A phenylalanine projecting from a target helix is the landmark of this site, with the side chains of two binder helices gathered around it. The target is the Vairimorpha methyltransferase Mtq2-Trm112, or possibly one domain of it, and the binder is a 72-residue miniprotein. Every structure here is a model, and every effect on binding comes from computation, not experiment.

Target sequence: MKIFVQAVFKCQRCTFNTNTILNIEEQRHVETNYNTELLKGFLENNEMKEFLKRLQPQFDFLTDDDITNPLVSKNVKTLLFEIDIVNGYLQCEGCKLIYPIRDSILDTVDCIEQ

Starting binder sequence: NREEIREEIKEISRRILARMGVTGVSDKKLDEVVDILEIVYEGPEPVRYTIYERFQEPLLAHFLDFLIIKQQ

Co-folded model of the target and the binder:
């Protein structure tokens, strides 16, 4: 799972669309080649900036300048698209439902009650 | 093949958007959505399109909401 998926994904059970916490069991570096113009509107919107702020405690290489200027930030590109979560899970902060990540795929169907 | 998979994702995307009350999304806009999905799910040649084998319509709906509906 690329971390951009976590930004897009909301808990499917919570009526408040609560945020998820990422738990990493295994990650890898991946190369990406994309046109920044394709992603410009999505990287500069307020929802994405709030997401990046929430991730700063977990990813300490992410600076305030990266959040202010995400389109020109190598750190934002690395965070969202060049880290692949091979194994782990997303957990809803509200209802605590676990969405497993296996073989780099977030599973939104066979969730784990905890 | 890749072109068949892209057209199938776009067809499913139109059905999902219609259920969300959205019609008239251009083919060009859906091509941009599929381009982003390919970046997000990019992998080695033998395993690319693994989203297809584990296709998750709810996850595609999240992408369509974020990339199209919320982008007014």
């Amino acid at each position: 799972m690329k971390i951009f998926v976590q930004a897009v994904f909301k808990c499917q059970r919570c009526t408040f669309n609560t945020n998820t916490i990422l738990n990493i069991e295994e990650q890898r570096h991946v190369e990406t080649n994309y046109n920044t113009e394709l992603l410009k509107g999505f990287l500069e919107n307020n929802e994405m900036k709030e997401f990046l702020k929430r991730l700063q405690p977990q990813f300490d290489f992410l600076t305030d300048d990266d959040i202010t200027n995400p389109l020109v930030s190598k750190n934002v590109k690395t965070l969202l698209f060049e880290i692949d979560i091979v194994n782990g899970y997303l957990q809803c902060e509200g209802c605590k439902l676990i969405y497993p990540i296996r073989d780099s795929i977030l599973d939104t169907v066979d969730c784990i009650e905890q | 093949n890749r072109e068949e998979i892209r057209e199938e994702i776009k067809e499913i995307s139109r059905r999902i958007l219609a259920r969300m009350g959205v019609t008239g999304v251009s083919d060009k806009k859906l091509d941009e959505v599929v381009d982003i999905l390919e970046i997000v799910y990019e992998g080695p040649e033998p395993v690319r399109y693994t989203i297809y084998e584990r296709f998750q319509e709810p996850l595609l709906a999240h992408f369509l909401d974020f990339l199209i509906i919320k982008q007014q």

That phenylalanine, target F42, meets binder I36 from helix 2 and F66, L67 and Q71 from helix 4. Nearby, binder F63 rests against target F4 and V8, while Q56 hydrogen-bonds to the target loop containing L106 and T108. Each mutant is made from, and compared with, the template, meaning the best design so far.

## Mutant 1: positions 59, 62 and 63

With L59→M, H62→F and F63→L together, the binder is predicted to bind far less readily. Binder residue 59 moves from target T108 to V5. F62 gains nonpolar contacts but cannot make the histidine's hydrogen bond to target Q12, and the smaller L63 keeps target F4 while losing V8. Any of these helix 4 edits could be responsible.

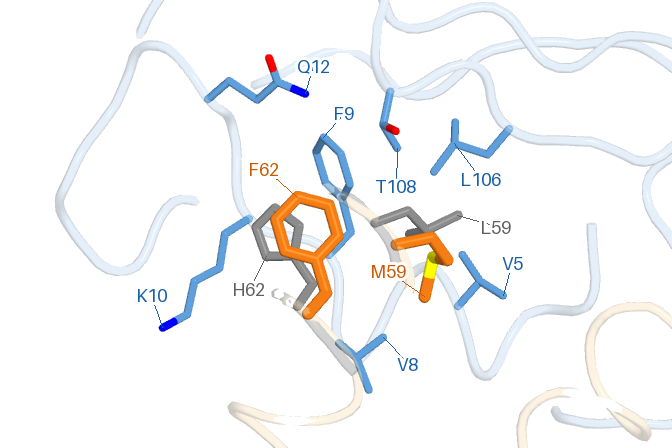
H62→F and L59→M near target V5, V8, F9, K10, Q12 and T108, with old side chains in gray, new ones in orange and target residues in blue. Only one of the repeated predictions is pictured each time, with dashes for its possible hydrogen bonds; a bond that most other predictions lack is treated as absent in the text.

## Mutant 2: position 42

E42→I leaves predicted affinity about as it is. The glutamate, in a binder loop, only grazes target K2, E31 and T32, and isoleucine merely brushes K2. A nonpolar side chain seems to find little to bury in these polar surroundings, and the template keeps E42.

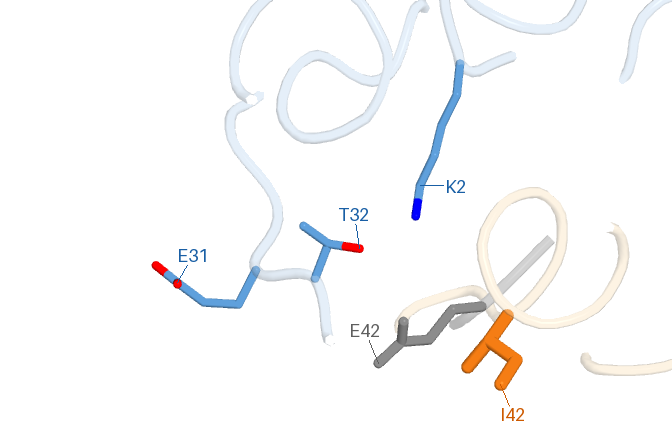
E42→I beside target K2, E31 and T32.

## Mutant 3: position 63

F63→Y probably leaves the binder holding the target much less tightly. The ring still meets target F4 and V8, but binder L59 loses target T108 and binder F66 loses target F42. The added hydroxyl may be hard to accommodate in this nonpolar patch, displacing its neighbours on helix 4.

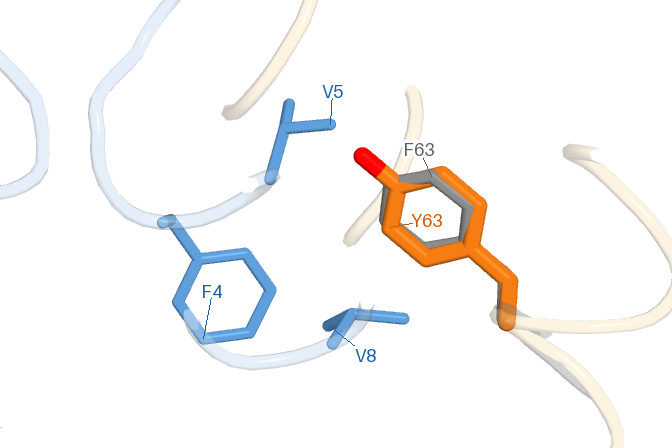
F63→Y beside target F4, V5 and V8.

## Mutant 4: positions 41, 42 and 58

For Y41→S, E42→D and P58→F, the computed call is that binding falls sharply. All three original residues lie at the fringe of the interface, with binder Y41 skimming target V5 and P58 skimming target Q12 and T108. The mutant cannot be placed reliably on the target, so contacts cannot explain the loss.

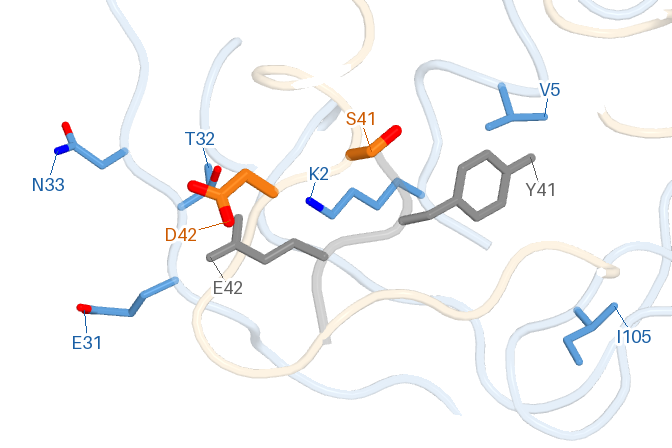
E42→D and Y41→S near target K2, V5, E31, T32 and I105.

## Mutant 5: position 50

By the model's reckoning, the T50→K mutant binds about as well as the template. The threonine, in binder helix 3, has no lasting contact with the target. Lysine reaches target I105 but brings its positive charge near target R28, so packing and repulsion may cancel. The edit is not kept.

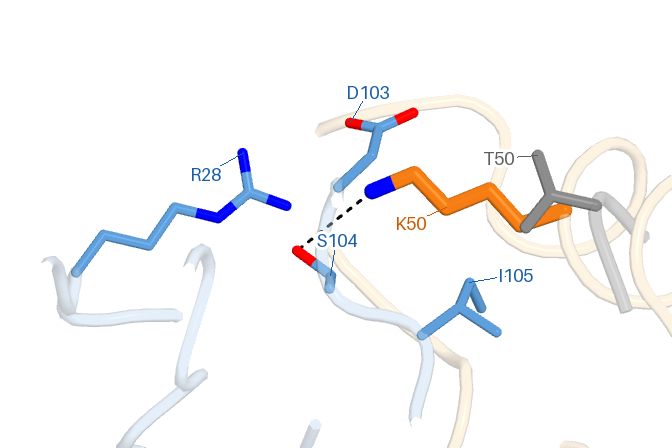
T50→K near target R28, D103, S104 and I105.

## Mutant 6: position 67

Carrying L67→F, the binder is expected to engage the target less readily. The leucine lies against target F42, and the phenylalanine keeps that contact while adding target F4. The contacts alone do not explain the decline, though a rigid ring may crowd a space that leucine fills comfortably.

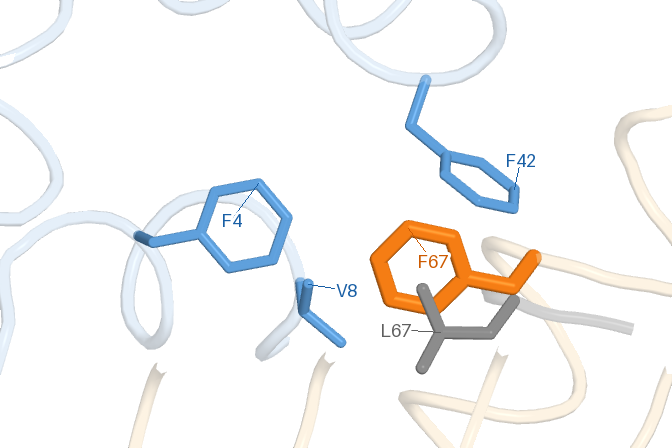
L67→F beside target F4, V8 and F42.

## Mutant 7: position 71

Q71→N makes little difference to modelled affinity. At the end of binder helix 4, the shorter amide stays against target F42 and adds a hydrogen bond to target N45. Such a bond at the rim may be worth little more than the bonds to water it replaces. The template retains Q71.

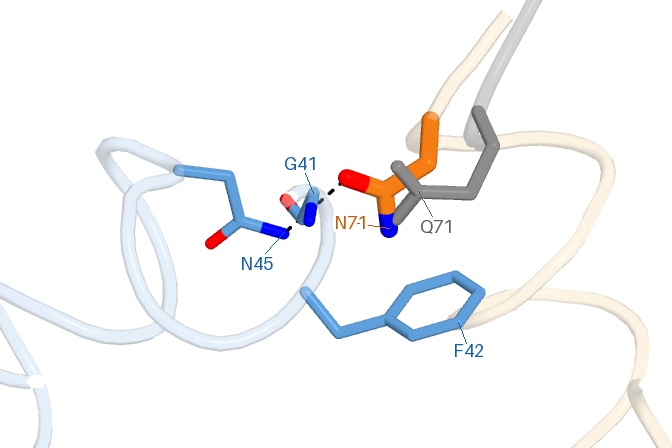
Q71→N beside target G41, F42 and N45.

## Mutant 8: position 59

L59→F is likely to loosen binding considerably. The binder's leucine sits against target T108, whereas the ring lies against target V5 and F9 instead. The methionine of mutant 1 also leaves T108, which suggests that leucine's shape suits this spot better than a longer or bulkier side chain.

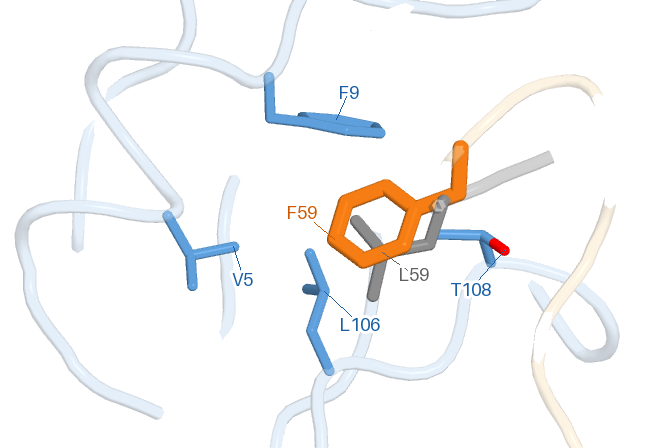
L59→F among target V5, F9, L106 and T108.

## Mutant 9: positions 42, 59 and 63

The prediction for E42→Y, L59→A and F63→N is a steep drop in binding. No dependable bound structure emerges. Alanine would probably fall short of target T108, and asparagine would put a polar group against target F4 and V8, but neither effect can be separated from the other or from the loop edit.

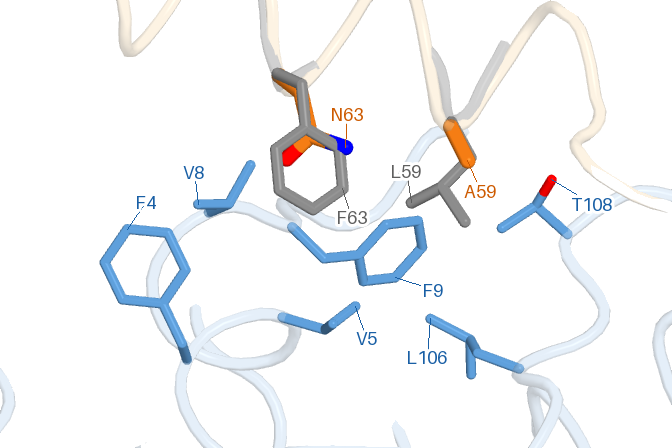
F63→N and L59→A, with the mutant laid onto the template's pose, near target F4, V5, V8, F9 and T108.

## Mutant 10: position 36

In the model, the I36→F mutant is a much weaker binder than the template. The isoleucine, in binder helix 2, nestles against target L38, L39 and F42. Phenylalanine also reaches target F4 and F81, but binder E32 loses target L38, I39 loses target F81 and H62 loses target K10. The larger side chain apparently shifts the binder, rearranging contacts as far away as helix 4.

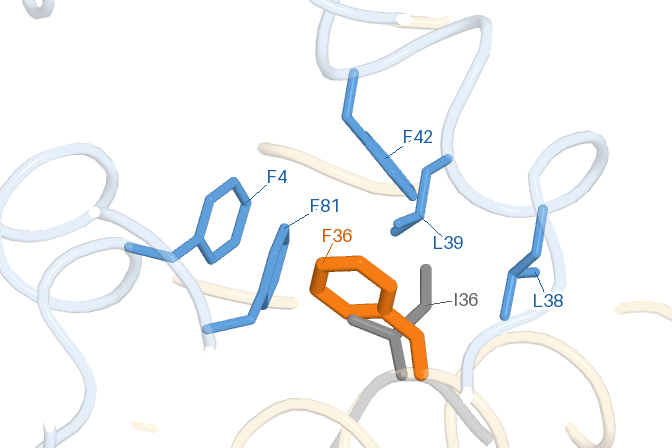
I36→F among target F4, L38, L39, F42 and F81.

## Mutant 11: position 42

With E42→N, the binder is predicted to bind the target more readily. Where glutamate makes only glancing contacts, asparagine forms a hydrogen bond to target K2. A short, neutral amide may be well placed for this bond, which the isoleucine of mutant 2 cannot offer. This mutant becomes the template, and N42 is carried forward.

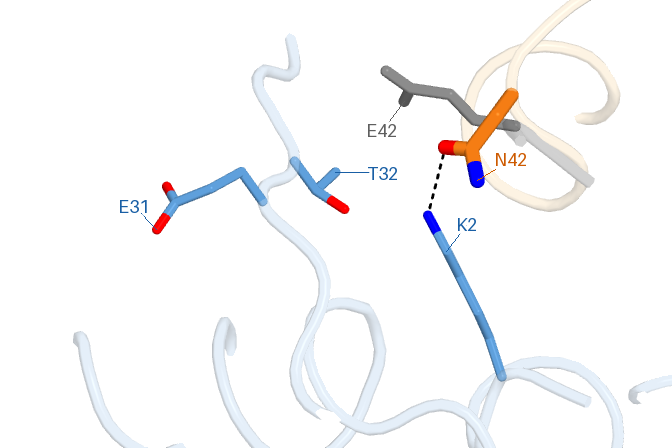
E42→N near target K2, E31 and T32.

## Mutant 12: position 54

R54→P weakens computed affinity. The arginine, in binder helix 3, lies against target I105, while proline makes no persistent contact, although neighbouring binder F55 now meets target V109. Proline lacks the reach and charge of arginine and may also disturb the helix. The template is unchanged.

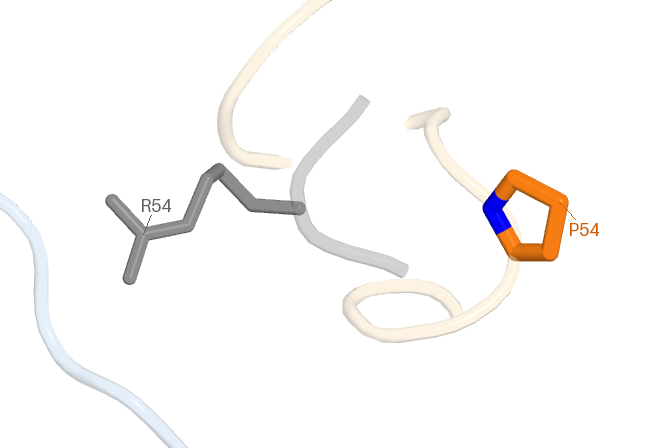
R54→P, with the old binder laid onto the new pose and no target residue close enough to be drawn.

## Mutant 13: positions 36, 39 and 70

Together, I36→N, I39→L and K70→E probably leave the binder far more loosely attached. The model finds no convincing placement, so any explanation is tentative. Asparagine makes a hydrophobic contact point polar, leucine reshapes the residue beside target F81, and glutamate puts a negative charge near target E47.

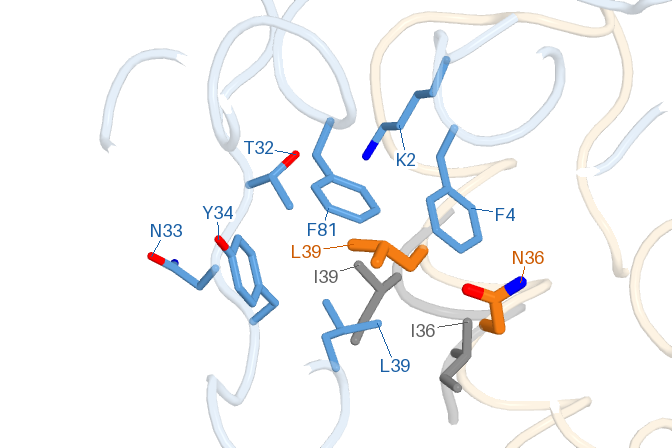
I39→L and I36→N, with the mutant laid onto the template's pose, near target K2, F4, Y34, L39 and F81.

## Mutant 14: positions 41, 54 and 70

The call for Y41→L, R54→K and K70→H is a large fall in predicted binding. Binder L41 remains marginal at target V5, K54 trades target I105 for a salt bridge with D107, and H70 loses the lysine's light contacts. Elsewhere, binder I36 loses target F42, I39 loses target F81, and H62 loses its bond to target Q12. The new ion pair seems unable to offset these losses, which cannot be assigned to one edit.

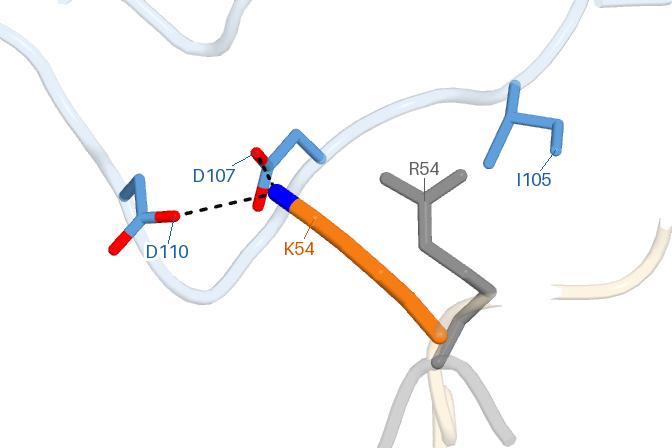
R54→K near target I105, D107 and D110.

## Mutant 15: position 54

The model rates the R54→V mutant far below the template as a binder. Valine does not reach target I105, and binder N42 loses its hydrogen bond to target K2, although H62 gains one to the target's K10 backbone. Taken with proline, this suggests that position 54 needs a long side chain that sits easily in a helix. R54 stays.

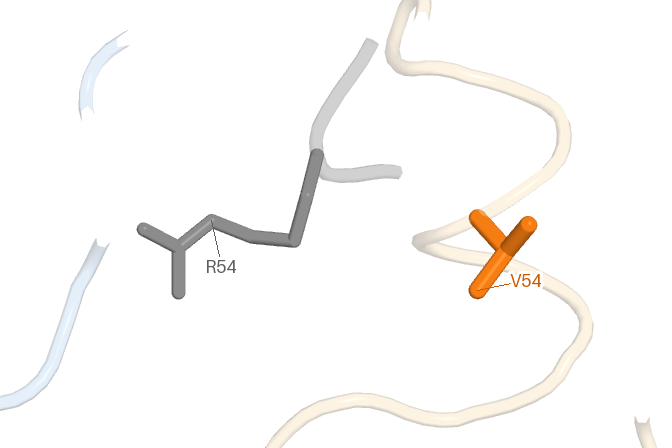
R54→V, with the old binder laid onto the new pose and no target residue near enough to be shown.

## Mutant 16: positions 50, 54 and 62

Bearing T50→I, R54→K and H62→Q, the binder is expected to bind more readily. Binder I50 and K54 only brush target I105, with K54 also close to V109. Q62 stays against target F9 and hydrogen-bonds to the backbone of K10, replacing the histidine's bond to Q12. Binder F63 also gains target V5. A flexible amide may help helix 4 settle, but no edit is isolated, and R54→K also occurs in the much weaker mutant 14. All three are kept.

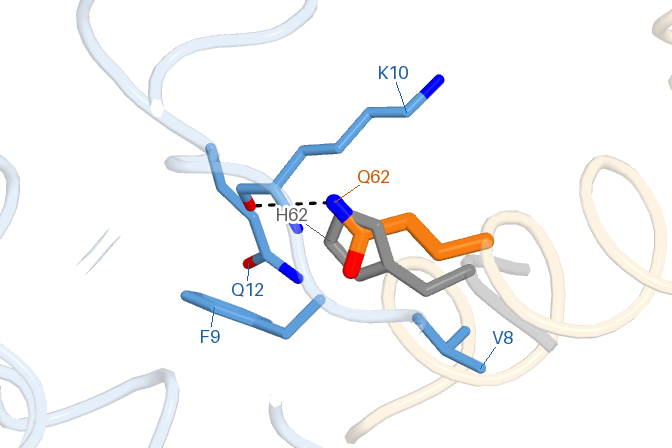
H62→Q beside target V8, F9, K10 and Q12.

## What the target asks of a binder

Mutant 16 is the best design overall. It combines E42→N, T50→I, R54→K and H62→Q, and is predicted to bind far better than the starting design, with a confidently modelled interface.

Final binder sequence: NREEIREEIKEISRRILARMGVTGVSDKKLDEVVDILEIVYNGPEPVRYIIYEKFQEPLLAQFLDFLIIKQQ

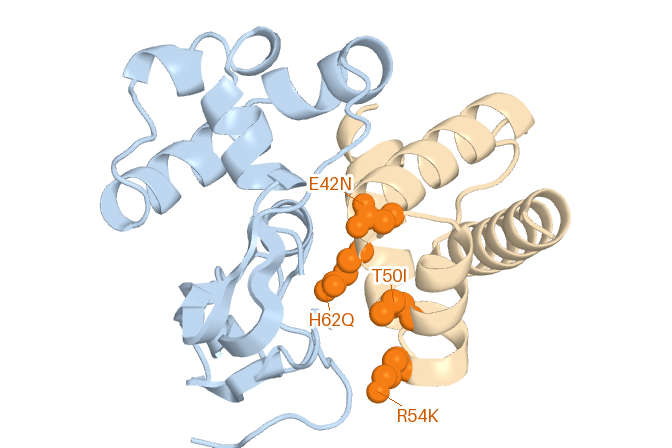
The final complex, with the target in pale blue, the binder in pale orange and the side chains that differ from the start as orange spheres.

The predictions favor a closely fitted hydrophobic core over target F4, V5, V8, L38, L39, F42 and F81. Binder I36, I39, V40, F63, F66 and L67 supply it, with branched aliphatic side chains at 36 and 67 and an unsubstituted ring at 63. Leucine remains the preferred residue tested at binder position 59.

Around that core, the models favor polar groups with specific partners. Binder N42 and the backbone of I39 bond to target K2, Q56 to the backbone of target L106, and Q62 to that of target K10, while binder K70 pairs with target E47. Binder position 54 appears to suit a long, positively charged side chain, and positions 50 and 71 tolerate some variation.

The predictions argue against phenylalanine at binder positions 36, 59 and 67, tyrosine at 63, and proline or valine at 54. On this target, added contacts do not by themselves raise predicted affinity, and preserving the fit of the core seems to matter more.